# Designing a minibinder for a YjjG nucleotidase

The target is a noncanonical pyrimidine nucleotidase of the YjjG family, from Robinsoniella.

Target sequence: MHYQDLLFDLDETLFDFKACEQRALHVIFERYNIEFTKELMECYSRINHHMWHEYEFGNVTREEVLDKRFRLTFQELGIKGIADSFEEEYQDELANGAMMKEGALEVVKHLSENHRLYVVSNGVATTQYARLHASGLYPFFEAYFISEEVGYQKPQIEFMEYVNAHIPGFDQSAALLIGDSEASDIQGAVNLGIHSCIIGGKSALATYEISRLDELFDIVD

Starting binder: NRRIELIAFRLRFDAEEMEEVARELREAGNGGGSSDTDDLMRQLMRALRRLEHLAARMARLAQ

A model of the two together, with the target as the first chain:
Amino acid sequence: MHYQDLLFDLDETLFDFKACEQRALHVIFERYNIEFTKELMECYSRINHHMWHEYEFGNVTREEVLDKRFRLTFQELGIKGIADSFEEEYQDELANGAMMKEGALEVVKHLSENHRLYVVSNGVATTQYARLHASGLYPFFEAYFISEEVGYQKPQIEFMEYVNAHIPGFDQSAALLIGDSEASDIQGAVNLGIHSCIIGGKSALATYEISRLDELFDIVD
Amino acid sequence: NRRIELIAFRLRFDAEEMEEVARELREAGNGGGSSDTDDLMRQLMRALRRLEHLAARMARLAQ
């Protein structure tokens, strides 16, 4: 199948976000003399996941997620004395930890020779741009569609239509979205009526399933 | 003014990239080699298209 436009998710697709997140959390918790424990990480992960889920369903705004996720975690664990800037400091540390999935740079560089590449990401714009730059991925993309800038997020149809409207000569039959998340990436592709590739998982909704990024060479040519 | 900050952030990256590509293209011409010139031109054209997109966004924000 020939594809003209390839839409790449970032976290857990091109970036090892879990590794980046753990490094950044370790750094900032140490800065505040907070012991890095399994209990802390489990509490944070549960609250963060819940709040992003509520954002997906329209119950909270993106600003509310970022404003509250650490605050709620610290309230539950009885941790006090944390500066209001904690979230911003965490975002700065995330930007410093641009750890990529195996082969990501080589695959992206190669595909950029014969395809138009785009980023589609739910995240904080300055963090994602800094990580794209620090990793060396930045030059290979035509444009970046990041939820903070768009005002909507995957899988919302408003986000997907924005992407459609801002790619010159976009042909839905020649577009492929590559991501790790069925709920955001694959469902977003379904909502726009484009093909999709899930990496690292299974999905009855996805057009293709892969385990490694270099498998894309056999799909997109 | 978050939108302006993001545009400025992007402009720094694109400008730095374009300066580096221009330098590398000059060196490739002076060195007599041309094997990497096609890659550099593709990179330059992508950076220029990104700049055009940013300019359009700036124009919309000014309205």

All structures and binding effects here are computed predictions that only experiments could confirm.

## The binder's arginines and the target surface around Glu142

Q: What happens to the starting binder, the first baseline, with serine in place of Arg10, glutamate in place of Asp39, leucine in place of Gln43 and lysine in place of Arg50?

A: The variant is predicted to bind far worse. In the baseline, Arg10 hydrogen-bonds to the target's Tyr129 and Tyr138, and Arg50 to the backbone of target Phe141. Serine and lysine may not reproduce these bonds, but the variant cannot be placed reliably, and no single mutation can be blamed.

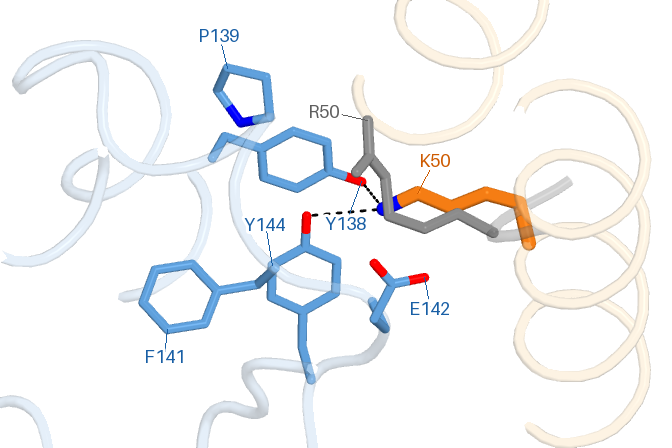
Lysine in place of Arg50 near target Tyr138, Phe141 and Tyr144, with the old side chain gray, the new one orange and target residues blue. Throughout, dashed lines are the polar contacts of just the one model drawn; only those that persist from model to model count as bonds in the text.

Q: What about valine in place of Arg10 and glutamate in place of Arg46?

A: Predicted binding is far worse, with no dependable model of the complex. Arg46 normally bonds to the backbone of target Pro139 and lies against Phe140 and Glu142, whose negative charge could repel a glutamate.

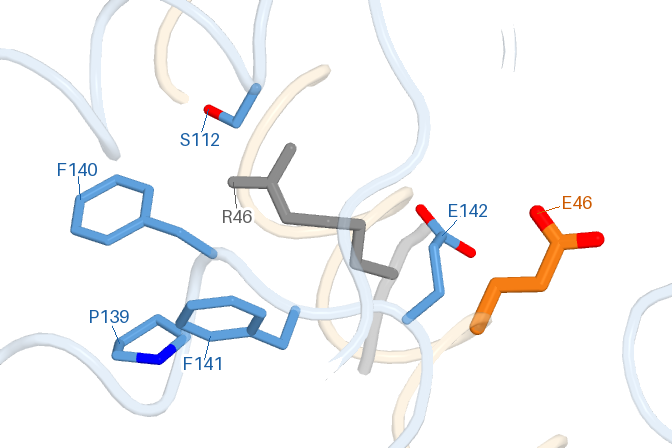
Glutamate in place of Arg46, overlaid on the baseline pose near target Pro139, Phe140 and Glu142.

Q: How does the binder fare with glutamine in place of both Arg50 and Arg60?

A: It is predicted to bind far worse, and its position becomes uncertain. Arg60 only grazes the target's His166, whereas Arg50 adds contacts with target Tyr138, Glu142 and Tyr144 to its backbone bond, making it the likelier loss.

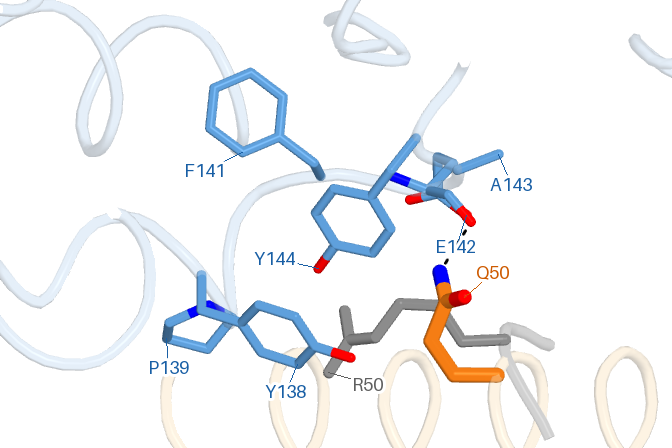
Glutamine in place of Arg50, beside target Tyr138, Phe141, Glu142 and Tyr144.

Q: What follows from lysine in place of both Leu6 and Arg46, tyrosine in place of Arg42 and alanine in place of Arg60?

A: This variant is also predicted to bind far worse, and no clear arrangement emerges. Leu6's packing against target Ala125 and Glu149 may suffer. Lysine keeps Arg46's charge but lacks its flat, hydrogen-bonding guanidinium group, which could also matter.

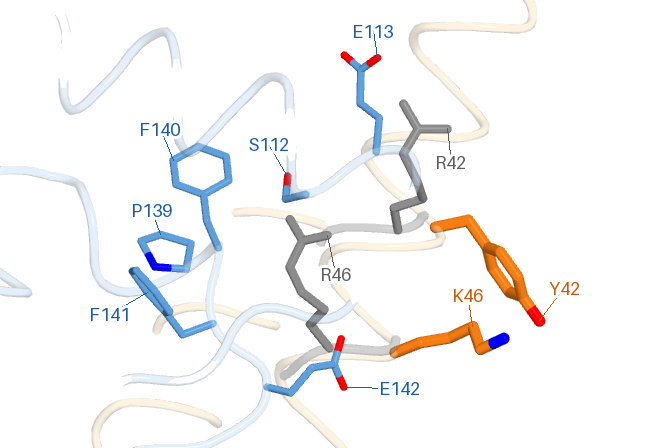
Lysine in place of Arg46 and tyrosine in place of Arg42, overlaid on the baseline pose near target Glu113, Pro139 and Glu142.

## The first helix and the target's Tyr129 and Tyr138

Q: What is the effect of glutamate in place of Arg2, leucine in place of both Phe9 and Arg10, and tyrosine in place of Arg60?

A: Predicted binding is about the same, so the baseline stays. Arg2's salt bridge to target Glu148 disappears, as does Phe9's packing. Leu10 rests against the target's Tyr129 and Tyr138 without hydrogen bonds, and Leu6 gains contact with Tyr129. The lost interactions therefore appear dispensable or replaceable.

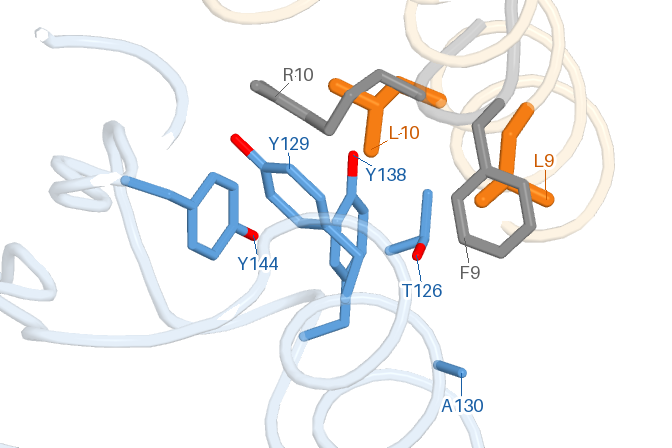
Leucine in place of Arg10 and Phe9, near target Thr126, Tyr129 and Tyr138.

Q: And glutamate in place of Arg2, with methionine in place of Phe13, tyrosine in place of Asp14 and glutamine in place of Arg57?

A: The combination is predicted to bind worse. Met13 lacks the ring's contacts with target Ala130 and His133, Tyr14 gives up the hydrogen bond to target Tyr138, and Gln57 loses the salt bridge to target Glu149. Since the previous variant tolerates Glu2, these are the more plausible causes.

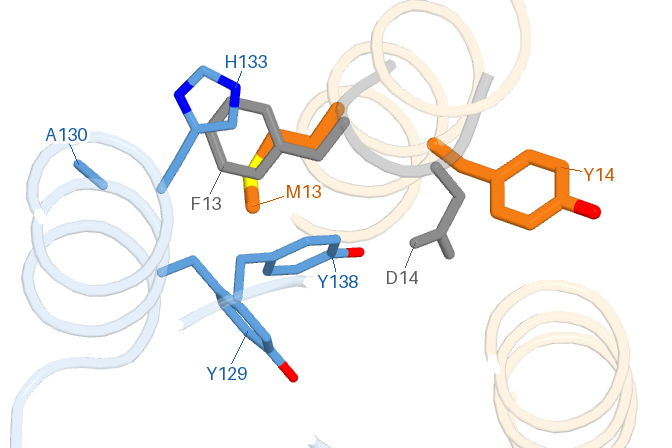
Methionine in place of Phe13 and tyrosine in place of Asp14, near target Tyr129, His133 and Tyr138.

Q: What does glutamate in place of both Arg10 and Arg60 do?

A: This variant is predicted to bind better and becomes the baseline. Glu10 keeps a hydrogen bond to target Tyr129, while Glu60 just brushes target His166. Elsewhere, Leu6 gains contact with target Glu148, and His53 with target Ala143. The contacts do not readily explain the gain, especially as Glu10 sits near the target's like-charged Glu149.

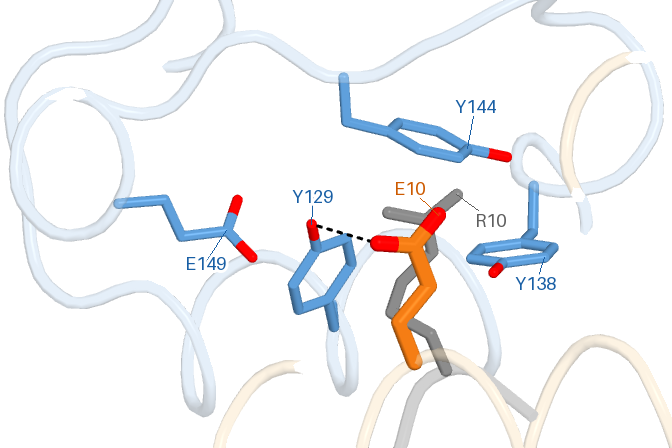
Glutamate in place of Arg10, among target Tyr129, Tyr138, Tyr144 and Glu149.

Q: How does this baseline respond to tryptophan in place of Phe13 and tyrosine in place of Glu17?

A: Worse binding is predicted. Trp13 still meets the target's His133 and Tyr138 but loses Tyr129 and Ala130, suggesting that the larger ring fits less well in this setting. Tyr17 touches target Pro139, as Glu17 does.

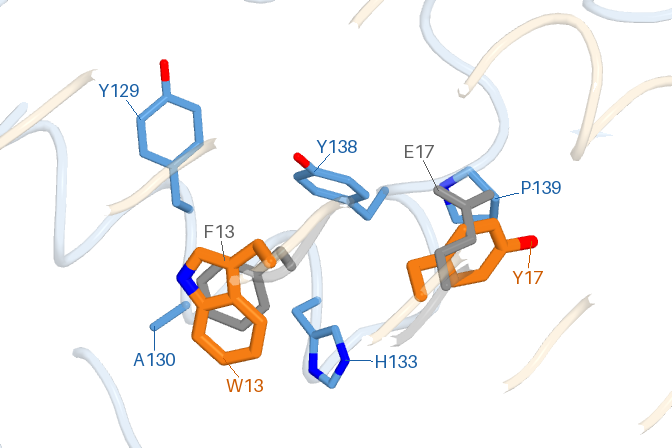
Tryptophan in place of Phe13 and tyrosine in place of Glu17, near target Tyr129, His133, Tyr138 and Pro139.

Q: What if tryptophan in place of Phe13 comes with phenylalanine in place of His53?

A: This pair too is predicted to bind worse. Phe53 keeps contact with the target's Ala143 and trades Pro168 for Phe145 and His166. Trp13 again loses target Tyr129 and Ala130, which points to the shared mutation without isolating it.

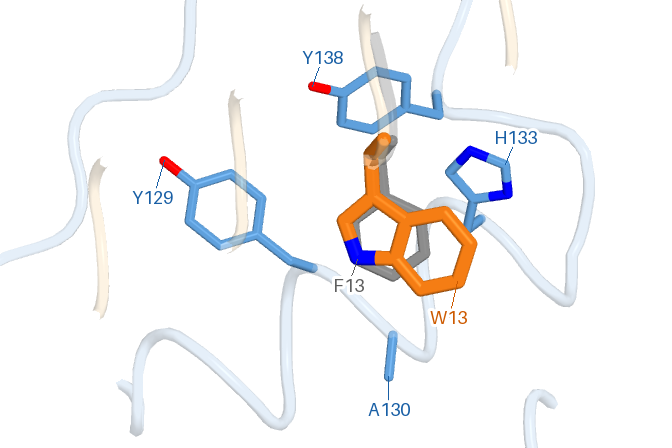
Tryptophan in place of Phe13, beside target Tyr129, Ala130, His133 and Tyr138.

Q: What comes of arginine in place of Leu6 and glutamine in place of Glu17?

A: The binder is predicted to bind worse. Arg6 leaves the target's Ala125, Glu148 and Glu149 for Thr126 and Tyr129, and Gln17 scarcely reaches target Pro139. Arg2's salt bridge and Phe9's packing also vanish. Glu10's new hydrogen bonds to target His133 and Tyr138 apparently do not compensate.

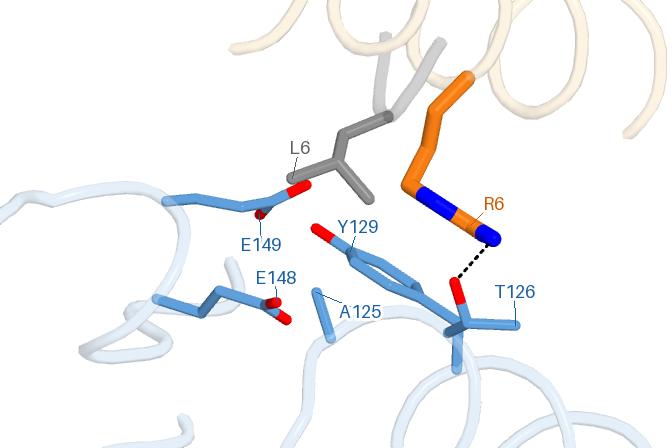
Arginine in place of Leu6, near target Ala125, Thr126, Tyr129 and Glu149.

## Both helices and the target strand at Tyr144

Q: What is the result of glutamine in place of Arg3, tyrosine in place of Glu17, phenylalanine in place of His53 and histidine in place of Leu54?

A: The variant is predicted to bind better, and all four mutations enter the baseline. Leu54 has no lasting target contact, whereas His54 nestles against the target's Tyr129 and Tyr144 and hydrogen-bonds to Tyr138. Phe53 covers target Ala143, Tyr144 and Phe145, and Glu10 gains a bond to target His133. A compact polar ring plausibly suits these tyrosines, though His54 cannot take sole credit.

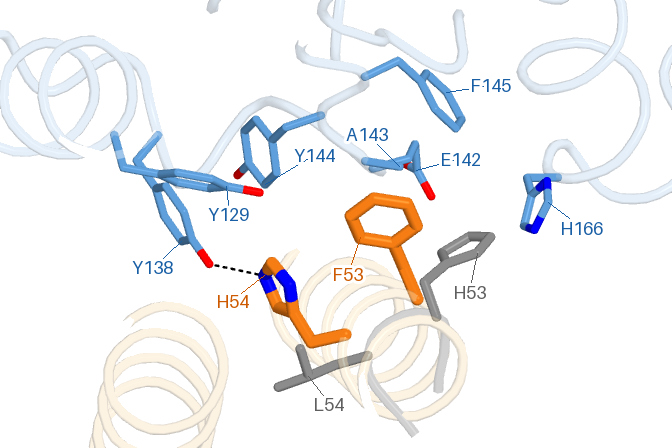
Phenylalanine in place of His53 and histidine in place of Leu54, near target Tyr129, Tyr138, Tyr144 and Phe145.

Q: How about valine in place of Leu6, asparagine in place of Glu10, tyrosine in place of Asp14 and histidine in place of Arg46?

A: Binding is predicted to be far worse, and the complex is poorly defined. In this baseline, Arg46 bonds to the target backbone at Ser112 and Pro139 and forms a salt bridge with Glu142. Shorter, mostly neutral histidine probably cannot do the same, and the hydrogen bonds of Glu10 and Asp14 are also at risk.

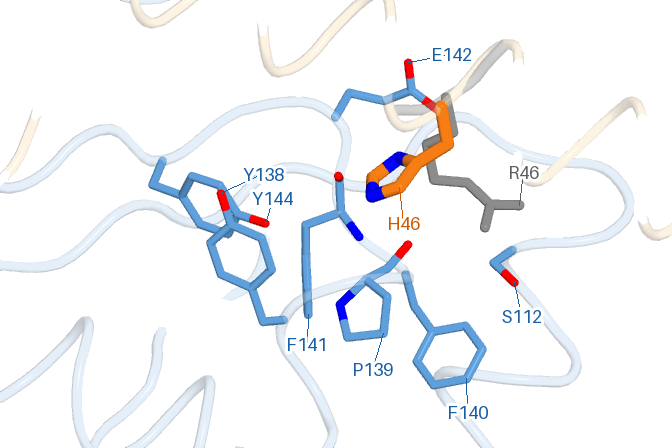
Histidine in place of Arg46, overlaid on the baseline pose near target Ser112, Pro139 and Glu142.

Q: What happens with glutamine in place of Glu10 and tyrosine in place of His54?

A: The pair is predicted to bind worse. Gln10 bonds to the target's Tyr138 instead of His133. Tyr54 reaches the backbone of target Tyr144 but loses histidine's contacts with Tyr129 and Tyr138. The replacement bonds seem to be worth less than the original network.

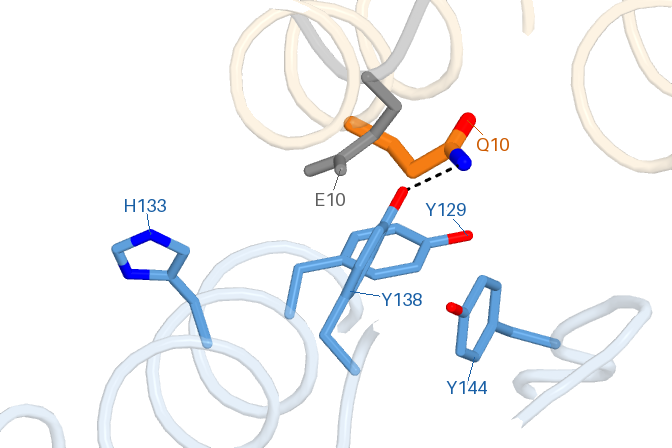
Glutamine in place of Glu10, among target Tyr129, His133, Tyr138 and Tyr144.

Q: What about serine in place of both Glu10 and His54, asparagine in place of Asp14 and leucine in place of Arg50?

A: Far worse binding is predicted, without a trustworthy structure. Leucine's side chain cannot make Arg50's bonds to the target backbone at Pro139 and Phe141, and the serines are probably too short to pack against the target's tyrosines.

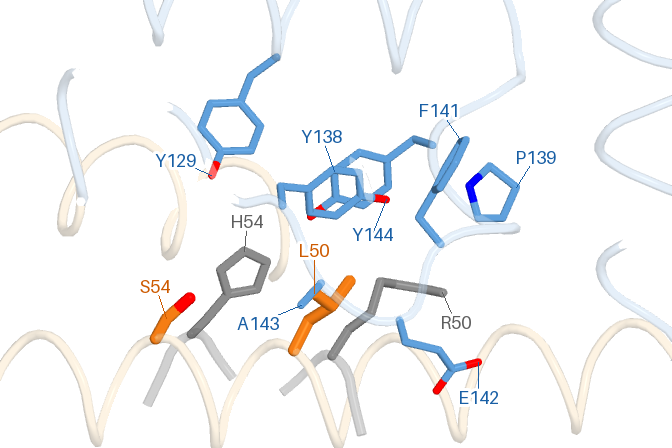
Leucine in place of Arg50 and serine in place of His54, near target Tyr138, Pro139, Phe141 and Tyr144.

Q: How does a variant fare with proline in place of Glu10, methionine in place of Arg46, isoleucine in place of Arg49 and tyrosine in place of Arg57?

A: It is predicted to bind far worse and finds no convincing position. The mutations remove the salt bridges from Arg46 and Arg49 to target Glu142, and from Arg57 to target Glu149. Proline may also distort the first helix.

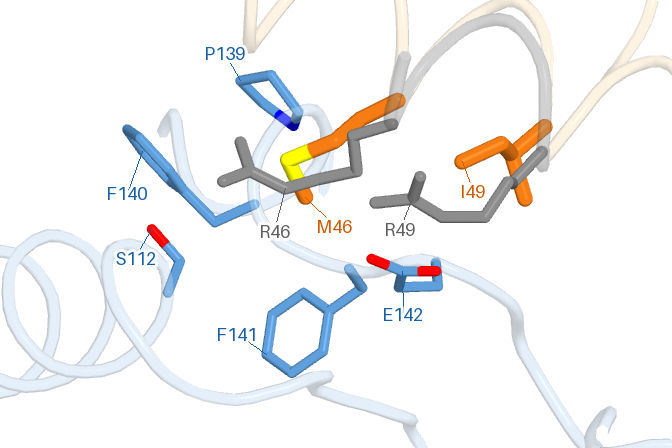
Methionine in place of Arg46 and isoleucine in place of Arg49, near target Ser112, Pro139 and Glu142.

## The first helix and the target's Ala125 and His133

Q: What follows from phenylalanine in place of Gln3, methionine in place of Leu6, alanine in place of Phe13 and leucine in place of Phe53?

A: The variant is predicted to bind far worse, with a placement too uncertain to interpret. Removing Phe13's ring from target His133 and Tyr138, and Phe53's from the target strand, probably sacrifices much packing, though the other mutations may contribute.

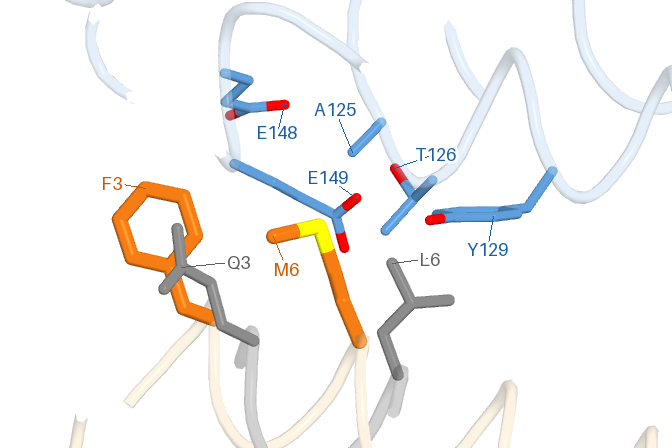
Methionine in place of Leu6 and phenylalanine in place of Gln3, near target Ala125, Tyr129, Glu148 and Glu149.

Q: What does tryptophan in place of Phe13 do here, alongside alanine in place of Gln63?

A: Predicted binding is essentially unchanged, and the baseline stands. Trp13 keeps contact with target His133 and Tyr138 and adds a hydrogen bond to His133, while binder position 63 remains unengaged. In this baseline Phe13 already lacks contact with target Tyr129 and Ala130, so tryptophan may have less to lose.

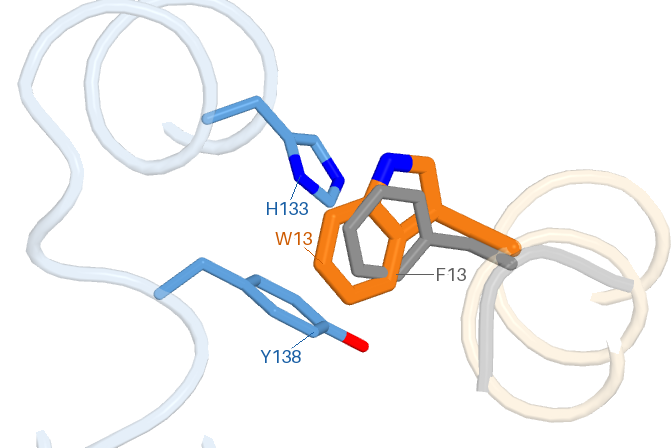
Tryptophan in place of Phe13, beside target His133 and Tyr138.

Q: What is the effect of aspartate in place of Gln3, leucine in place of Glu10, isoleucine in place of Asp14 and methionine in place of Glu60?

A: This variant is predicted to bind far worse and cannot be positioned with confidence. Nonpolar side chains cannot supply the hydrogen bonds from Glu10 to target His133, Asp14 to target Tyr138, or Glu60 to target Tyr162 and His166. Asp3 may also be repelled by the target's Glu148 and Glu149.

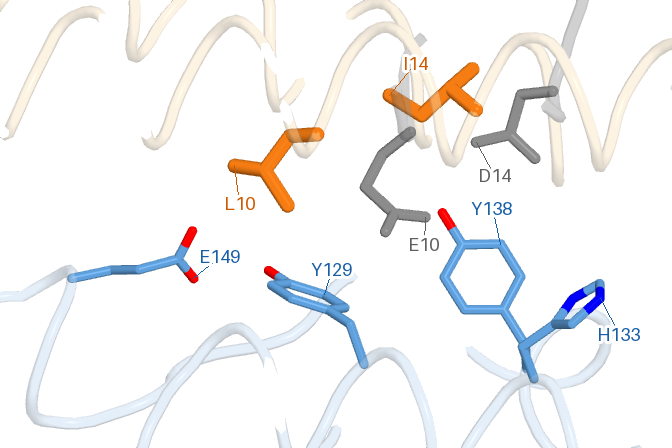
Leucine in place of Glu10 and isoleucine in place of Asp14, near target Tyr129, His133 and Tyr138.

## The whole interface

The best design overall carries Gln3, Glu10, Tyr17, Phe53, His54 and Glu60. It is predicted to bind better than the starting binder, with a confidently modelled interface.

Final binder: NRQIELIAFELRFDAEYMEEVARELREAGNGGGSSDTDDLMRQLMRALRRLEFHAARMAELAQ

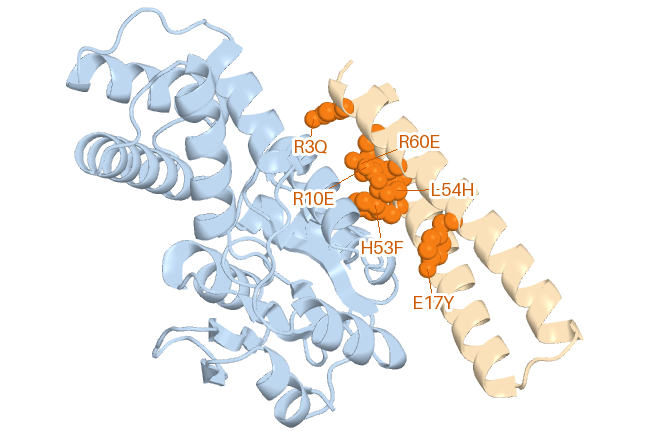
The final complex, with the target pale blue, the binder pale orange and side chains that differ from the start as orange spheres.

On the binder's second helix, the predictions favor arginines at 46 and 50, which reach the target backbone around Pro139. Every variant replacing either is predicted to bind far worse, even with lysine, although always alongside other mutations. Arg49 and Arg57 pair with target glutamates, Phe53 and His54 lay rings against the target strand, and Glu60 bonds to target Tyr162 and His166.

On the first helix, they favor leucine at 6, an aromatic ring at 13, and hydrogen-bonding acids at 10 and 14, facing the target's Tyr129, His133 and Tyr138. Phenylalanine is the safer ring, since tryptophan's effect seems to depend on its surroundings. They argue against positive charge at 6, shrinking several packing residues together, or making several polar contacts nonpolar at once. Because the mutations come in groups, these preferences are firmer for combinations than for any single residue.